Student: A leucine on one strand of this target lies against several side chains of the starting nanobody. The target is a Rieske 2Fe-2S domain-containing protein from a Deltaproteobacteria bacterium.

Target sequence: MSVETPQQDPNPARQGSPRRSWLWKVGVYGLGAAFVQAVWSTFRFARATVSYGPPKKFNLGPLERFAPGLTTFVEGAGVFVKRDEQGVRAMSAVCTHLGCTVRSEGSGFVCPCHGSRYDEEGHVVSGPAPDPLAFYELKQDGKRHLVVDLARPVDPKTRLRGT

Starting nanobody: QVQLQESGGGLVQPGGSLRLSCIASGRTPSIYEMGWFRQVPGKERTFVSGIRLKDDKTYYVNSVKGRFTISRDRAKNTVYLQMNSLKPEDTAVYYCAAALSRFENLYWGQGTQVTVSS

Co-folded model of the target and the binder:
Amino acid sequence: MSVETPQQDPNPARQGSPRRSWLWKVGVYGLGAAFVQAVWSTFRFARATVSYGPPKKFNLGPLERFAPGLTTFVEGAGVFVKRDEQGVRAMSAVCTHLGCTVRSEGSGFVCPCHGSRYDEEGHVVSGPAPDPLAFYELKQDGKRHLVVDLARPVDPKTRLRGT
Amino acid sequence: QVQLQESGGGLVQPGGSLRLSCIASGRTPSIYEMGWFRQVPGKERTFVSGIRLKDDKTYYVNSVKGRFTISRDRAKNTVYLQMNSLKPEDTAVYYCAAALSRFENLYWGQGTQVTVSS
């Protein structure tokens, strides 16, 4: 019964030298450090990506510019403004998959990038989008202009009532 | 392309009446909503009245409710705005507008001046 030692080196001068062990450890630590640095850089990038940037408030103009019964795209703000008898809402035009701008199609919306489809209330009907389109807080400023705050999502049933 | 022609503007005394007309023509497969905006010099165009052509649902800005009546002629793609009890603050250029879907992409007429002398 031969008990095999973990190290069989046919050349005694090269057997298990500290220099060879050291080189292996340096290689392993170097790869580990590179991995940790890569993970850290990914987290730093992802953290910066999810941080809130500059204020995301946009002036949409007076309520009266929007025709009741229509949904108006406001390109500069990336929202749809829907005005009806119950008030006004602002819905995101930004697809929840990868951030392409959706466009109107039929009674709903379609993302041209990967074909996600949404109903008229922004719920996902089909395709890769994971979440519904957000609705954002609307307020009137001192000049009675609508201001949307893209940093403040609200319940989809929320309405700003214009007098 | 939709082409809109307004007519019926003019000068009228306070309390008077005018009837605006707007005829839609061109290659128009269908129109979802038609209506009227008005503009005072130096200010943005603002909504006055609209009619949804599917079911004739009407919309009015509060300042004109009870005084203005929007209607349409189904056969001719024509929309009318009957303006009664006119006030000096109704003085503006009135623009016809048309949307081909529930999503705005408004087509505009050239405008017609309405002047209510005080």

How should I picture the pair?

Tutor: As a model, since every structure and binding effect here is computed and none is measured. Numbering runs sequentially along each chain, with no antibody scheme. That leucine is the target's L70, met by binder Y32, E33 and A99. The binder's CDR3 loop makes backbone hydrogen bonds with target T71, while its framework rests on target E64, A67 and P68. The best design so far is our template.

Student: What does S101I+E104A do to the starting binder?

Tutor: Computed binding goes down sharply. Binder S101 only grazes target L70, while E104 lies against target T72 and bonds to T71 through its backbone. The mutant has no reliable pose, so neither mutation can be singled out.

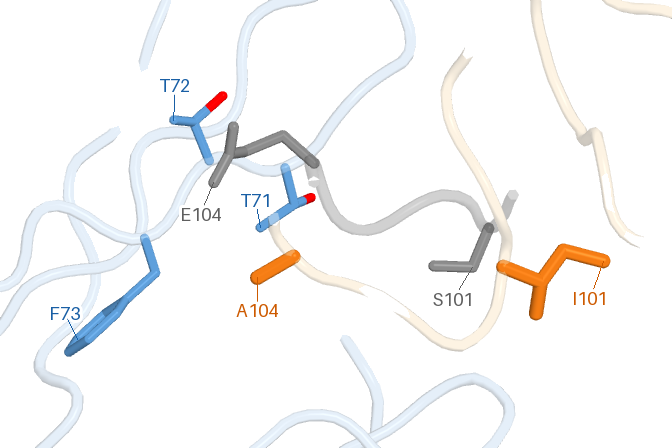
S101I+E104A overlaid on the template's pose near target T71, T72 and F73, with old side chains gray, new ones orange and target residues blue. Throughout, dashed lines are the polar contacts of just the one model drawn; the description keeps to bonds found in a majority of the models.

Student: And Y32I+Y59R+R102K?

Tutor: It ranks far lower, again without a dependable pose. The template's tyrosines cover target L70, P68 and G69, and its R102 forms a salt bridge with target E120. Lysine keeps that charge, but losing two rings may leave the nonpolar surface poorly covered.

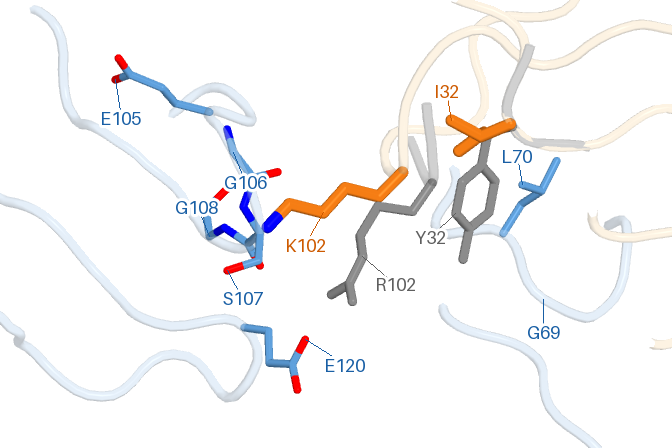
Y32I and R102K overlaid on the template's pose near target L70, S107 and E120.

Student: What about E33Y+L106F?

Tutor: The calculation favors it, and it becomes the template. Binder E33 touched only target L70, whereas tyrosine also reaches A67 and hydrogen-bonds to the backbone of P68. Binder F106 settles on target A67 and L70, where leucine hardly made contact. Both rings plausibly suit this nonpolar patch, though their shares are unknown.

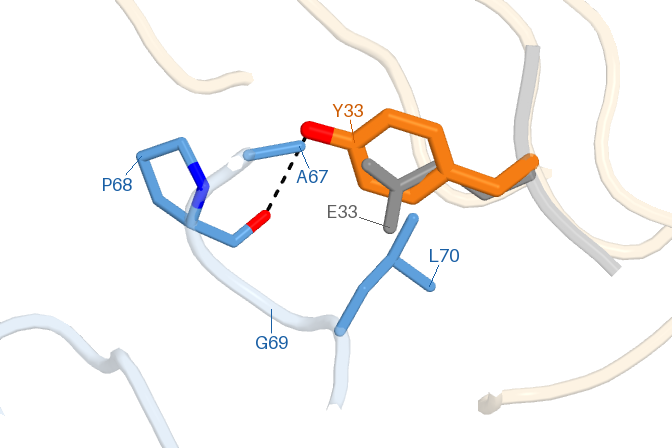
E33Y beside target A67, P68, G69 and L70.

Student: How does Y33G+E104D+F106S compare?

Tutor: It is predicted to impair binding. Glycine and serine make no lasting contact where the rings covered target A67 and L70. The shorter D104 keeps its backbone bond to target T71, but loses glutamate's contact with L70 and hydrogen bond to T72.

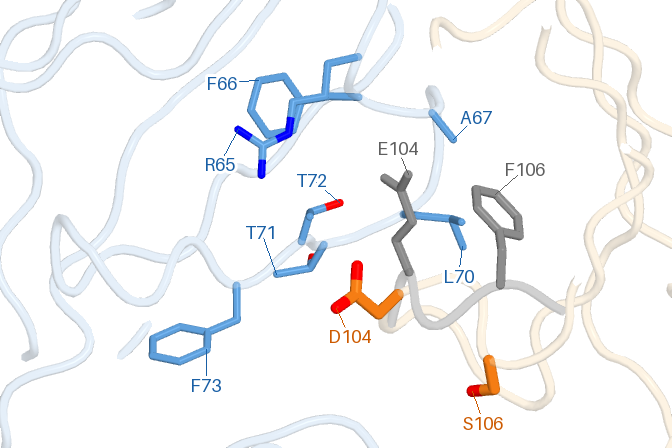
E104D and F106S near target A67, L70, T71 and T72.

Student: What happens with P29S+K54S+E104Q?

Tutor: Computed binding goes up, and all three mutations enter the template. Binder positions 29 and 54 have no steady contact before or after. Q104 keeps glutamate's contacts, adds hydrogen bonds to the backbone of target R65 and A67, and nestles against F66 and A67. An amide can donate hydrogen bonds to backbone carbonyls, which a charged carboxylate cannot. That is the likeliest explanation, although the serines could contribute.

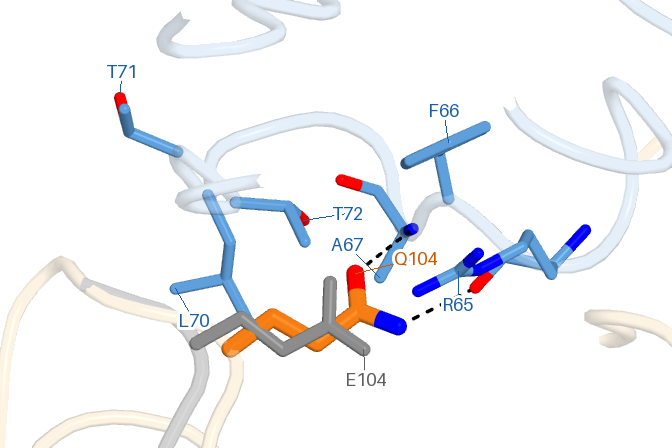
E104Q among target R65, F66, A67, L70 and T72.

Student: Suppose we take Y33M+F103P+Q104E.

Tutor: The calculation strongly disfavors it and finds no trustworthy pose. It removes the binder's Y33 ring, the Q104 amide, and the F103 ring that sits against target T71, F80, S104 and F109. Any of those losses could matter.

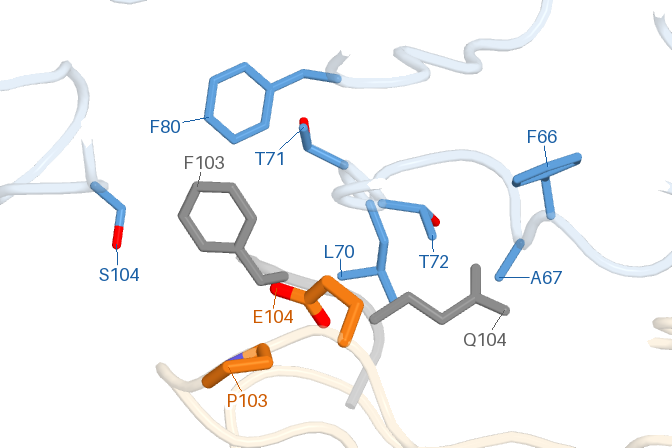
F103P and Q104E overlaid on the template's pose near target A67, T71, F80 and S104.

Student: And Y32P+Y33D, both in CDR1?

Tutor: That ranks much lower, with its placement uncertain. Both template tyrosines lean on target L70. Proline may distort the loop, and aspartate would bring a charge to a greasy surface.

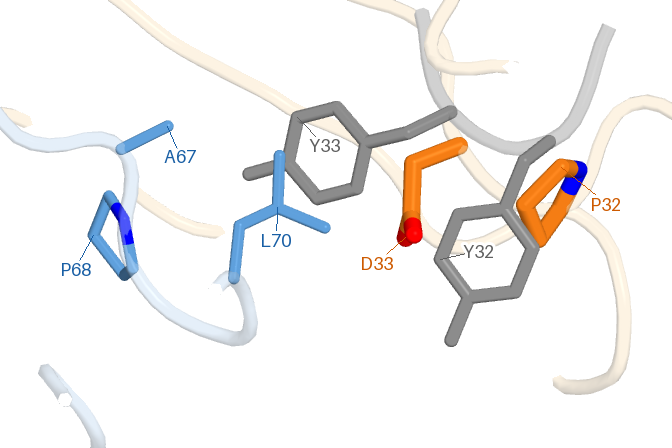
Y32P+Y33D near target A67, P68 and L70.

Student: Where does L53S+R102P+Q104R land?

Tutor: Far below the template in the ranking. Binder position 53 has no stable contact either way. By now the template's R102 holds only its backbone bond to target T71, which proline keeps while also touching S107. Binder R104 still bonds to target R65 but loses F66, A67 and L70, suggesting that arginine fits poorly there.

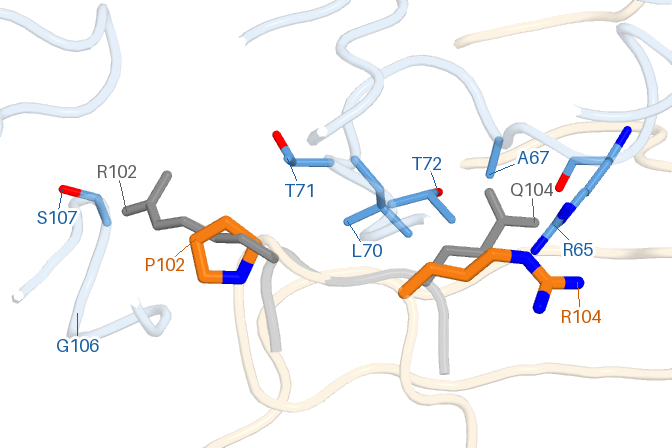
R102P and Q104R near target R65, A67, T71 and S107.

Student: What of Y32F+Y33I+R102H?

Tutor: A large drop in computed binding. Binder F32 still meets target L70, and H102 keeps the T71 bond and adds contact with S107. The visible loss is at binder 33, where isoleucine reaches target L70 but neither A67 nor the P68 backbone. Being hydrophobic may not be enough there.

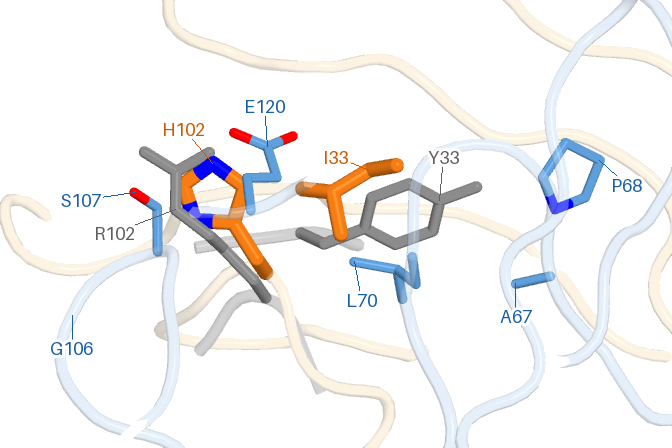
Y33I and R102H near target A67, P68, L70 and S107.

Student: What if R102P+Q104R comes without L53S?

Tutor: It is still heavily disfavored by the calculation, so that drop does not require L53S. Binder P102 again keeps target T71 and touches S107. R104 holds only target T71 and T72, and both binder Y33 and F106 lose target A67. Arginine looks disruptive, but this pair cannot separate it from proline.

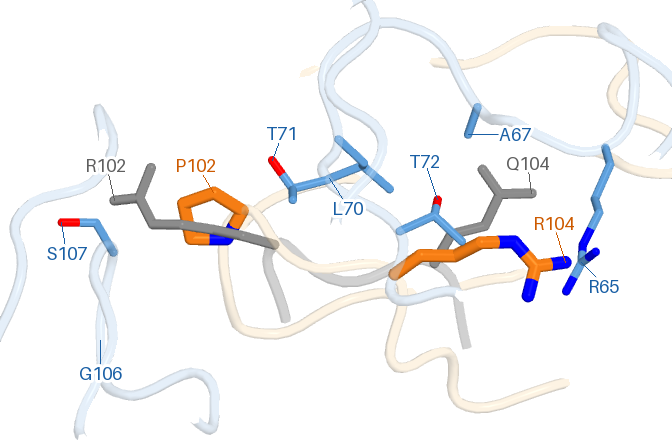
R102P+Q104R near target A67, T71, T72 and S107.

Student: Y33E+Q104E+F106L restores three starting residues. How does it fare?

Tutor: It is predicted to impair binding severely. All three positions lose target A67, and the bonds to the R65 and P68 backbone disappear. Binder S29 and S54 are still present, so they evidently cannot sustain the gains alone.

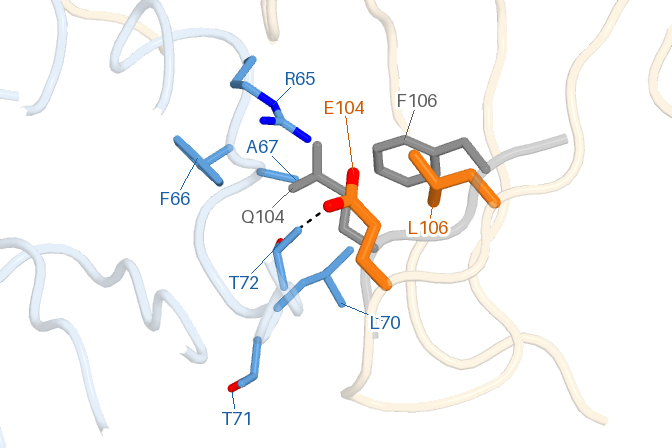
Q104E and F106L near target R65, F66, A67 and L70.

Student: What does Y33Q+R102Y give?

Tutor: Computed binding falls. Binder Y102 gains hydrogen bonds to target T71, K82 and E120, and Q33 retains the P68 bond and L70 contact. However, Q33 misses target A67, and binder Q104 loses its packing on F66 and A67. The extra polar bonds apparently do not make up for looser packing.

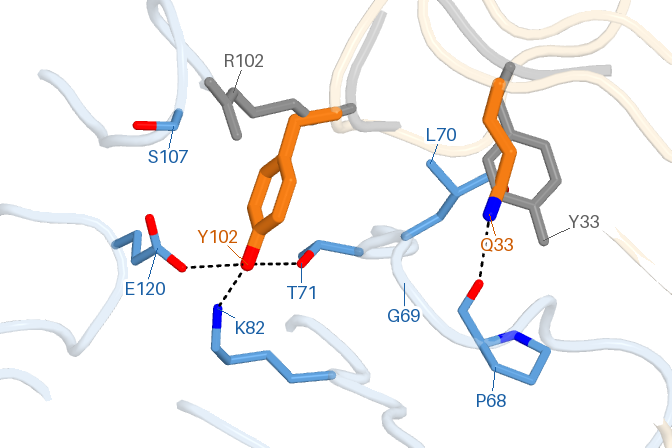
Y33Q+R102Y with target P68, L70, T71, K82 and E120.

Student: And Y33V+S101T+F103Y?

Tutor: This mutant ranks well below the template, a large loss. Binder V33 keeps only target L70, which T101 merely brushes, as serine did. Binder Y103 bonds to the backbone of target S107 and G108 but leaves F80. Binder Q104 and F106 also stop packing against target A67, so the cause may be spread over both patches.

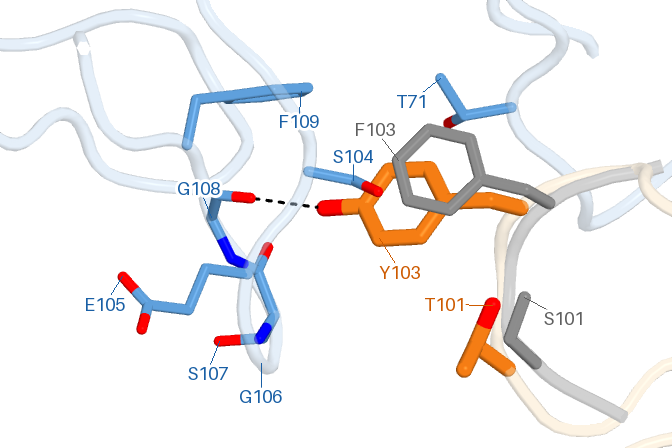
S101T and F103Y near target T71, S104, S107, G108 and F109.

Student: How about Y33L+F103S?

Tutor: Computed binding goes down steeply. Binder L33, like isoleucine and valine, reaches only target L70. Binder S103 loses target F80 and F109 and scarcely meets T71 and S104, presumably being too small for the space the ring filled.

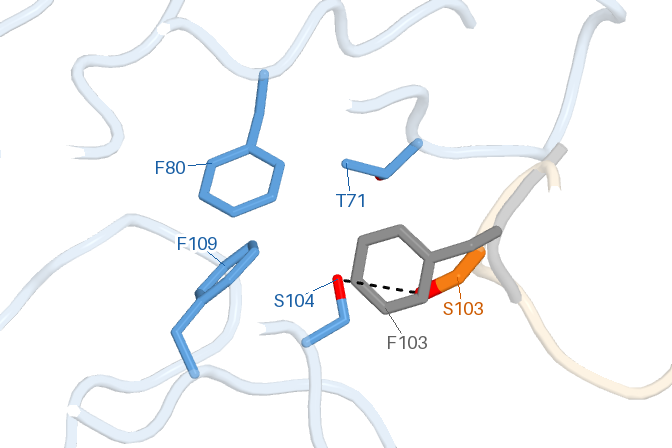
F103S facing target T71, F80, S104 and F109.

Student: What about S101T+R102P?

Tutor: It is predicted to improve binding and becomes the template. Binder T101 still only skims target L70. P102 keeps the T71 backbone bond, and both it and binder F103 now rest on target S107. Proline may stiffen the loop in a useful shape, though threonine could share the credit. Since proline is tolerated here, Q104R is the likelier cause of the earlier drops with R102P.

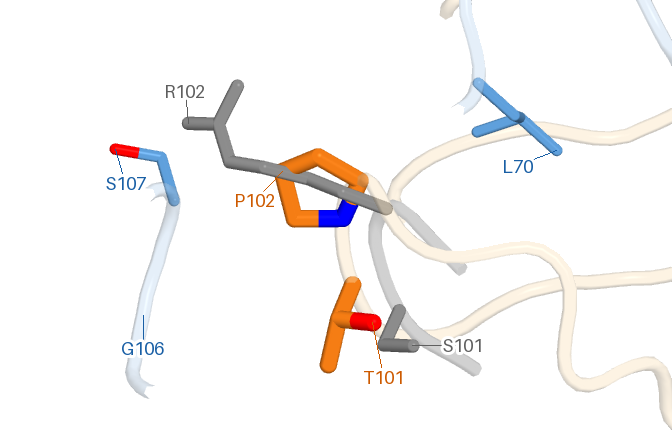
S101T+R102P beside target L70, G106 and S107.

Student: How does Y33R+F103N do?

Tutor: It ranks far lower. Binder R33 keeps target P68 and L70 but gives up A67 and G69, which tyrosine covers in this template. Binder N103 trades the ring's broad packing for a hydrogen bond to target S104, probably a poor exchange beside two phenylalanines.

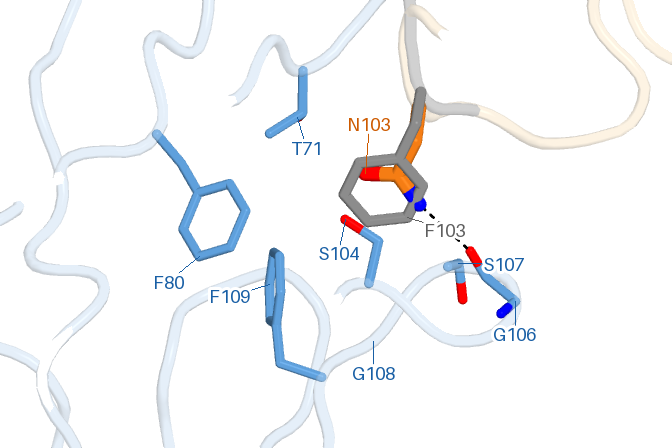
F103N near target T71, F80, S104 and F109.

Student: And Y33K+F103S?

Tutor: The calculation disfavors it strongly, and no convincing pose emerges. A charged chain replaces the ring over target A67 and L70, and a small polar residue replaces the one against F80 and F109. Both patches likely lose their cover.

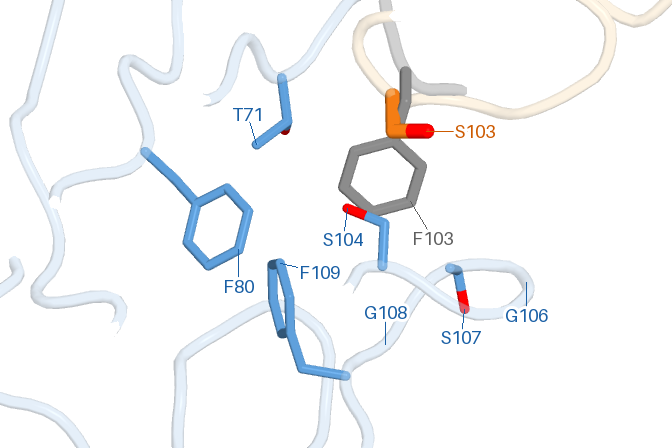
F103S with target T71, F80, S107 and F109.

Student: What is the result of Y59F+F103W+F106L?

Tutor: Computed binding goes down. Binder F59 keeps tyrosine's contacts with target P68 and G69. W103 retains most of phenylalanine's, though it and binder P102 lose target S107. Binder L106 loses target A67 and hardly reaches L70. Either of those last two mutations could explain the decline.

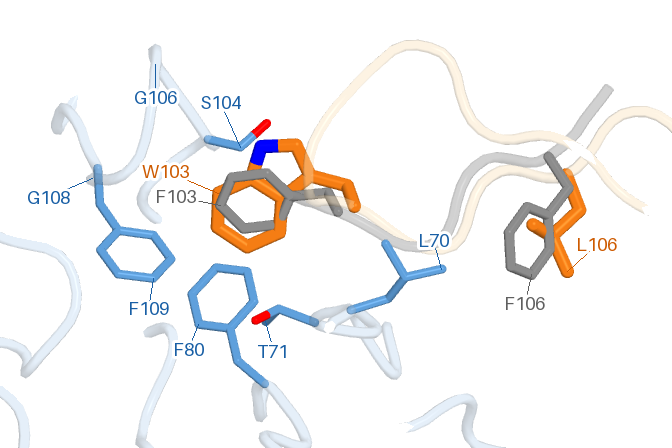
F103W and F106L near target L70, T71, F80 and F109.

Student: Which design stands best overall?

Tutor: The one carrying P29S+E33Y+K54S+S101T+R102P+E104Q+L106F. It ranks far higher than the start, with a confidently predicted interface.

Final sequence: QVQLQESGGGLVQPGGSLRLSCIASGRTSSIYYMGWFRQVPGKERTFVSGIRLSDDKTYYVNSVKGRFTISRDRAKNTVYLQMNSLKPEDTAVYYCAAALTPFQNFYWGQGTQVTVSS

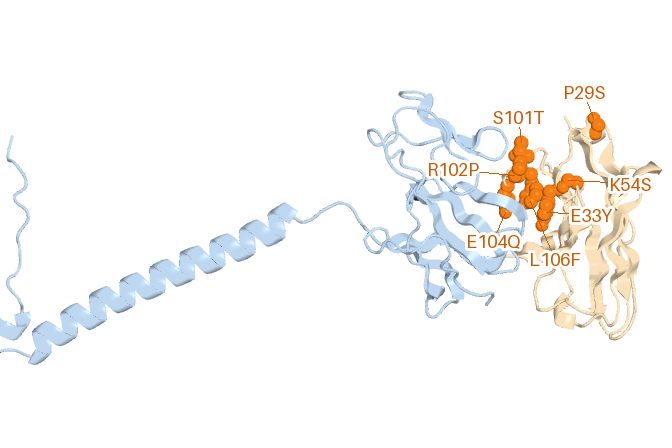
The final complex, with the target pale blue, the binder pale orange and side chains that differ from the start as orange spheres.

Student: So what does this target want from a binder?

Tutor: The predictions favor aromatic cover over target A67 and L70, from binder Y33 and F106 with Y32 alongside, and the Y33 side chain is well placed to bond to the P68 backbone. At binder 104 they favor glutamine, a neutral amide that reaches the backbone of target R65 and A67. At 103 they favor phenylalanine against target F80 and F109, preceded by T101 and P102, with the backbone bonds to target T71 intact. Binder F37, T46, F47 and Y59 hold the target's E64 to G69 stretch, and K57 pairs with target E85, though these are little tested.

The predictions discourage small, aliphatic or charged residues at binder 33, small polar ones at 103, charge at 104, and smaller side chains at 106. Because mutations always come in groups, these preferences are inferences, but across them extra hydrogen bonds do not appear to compensate for lost packing.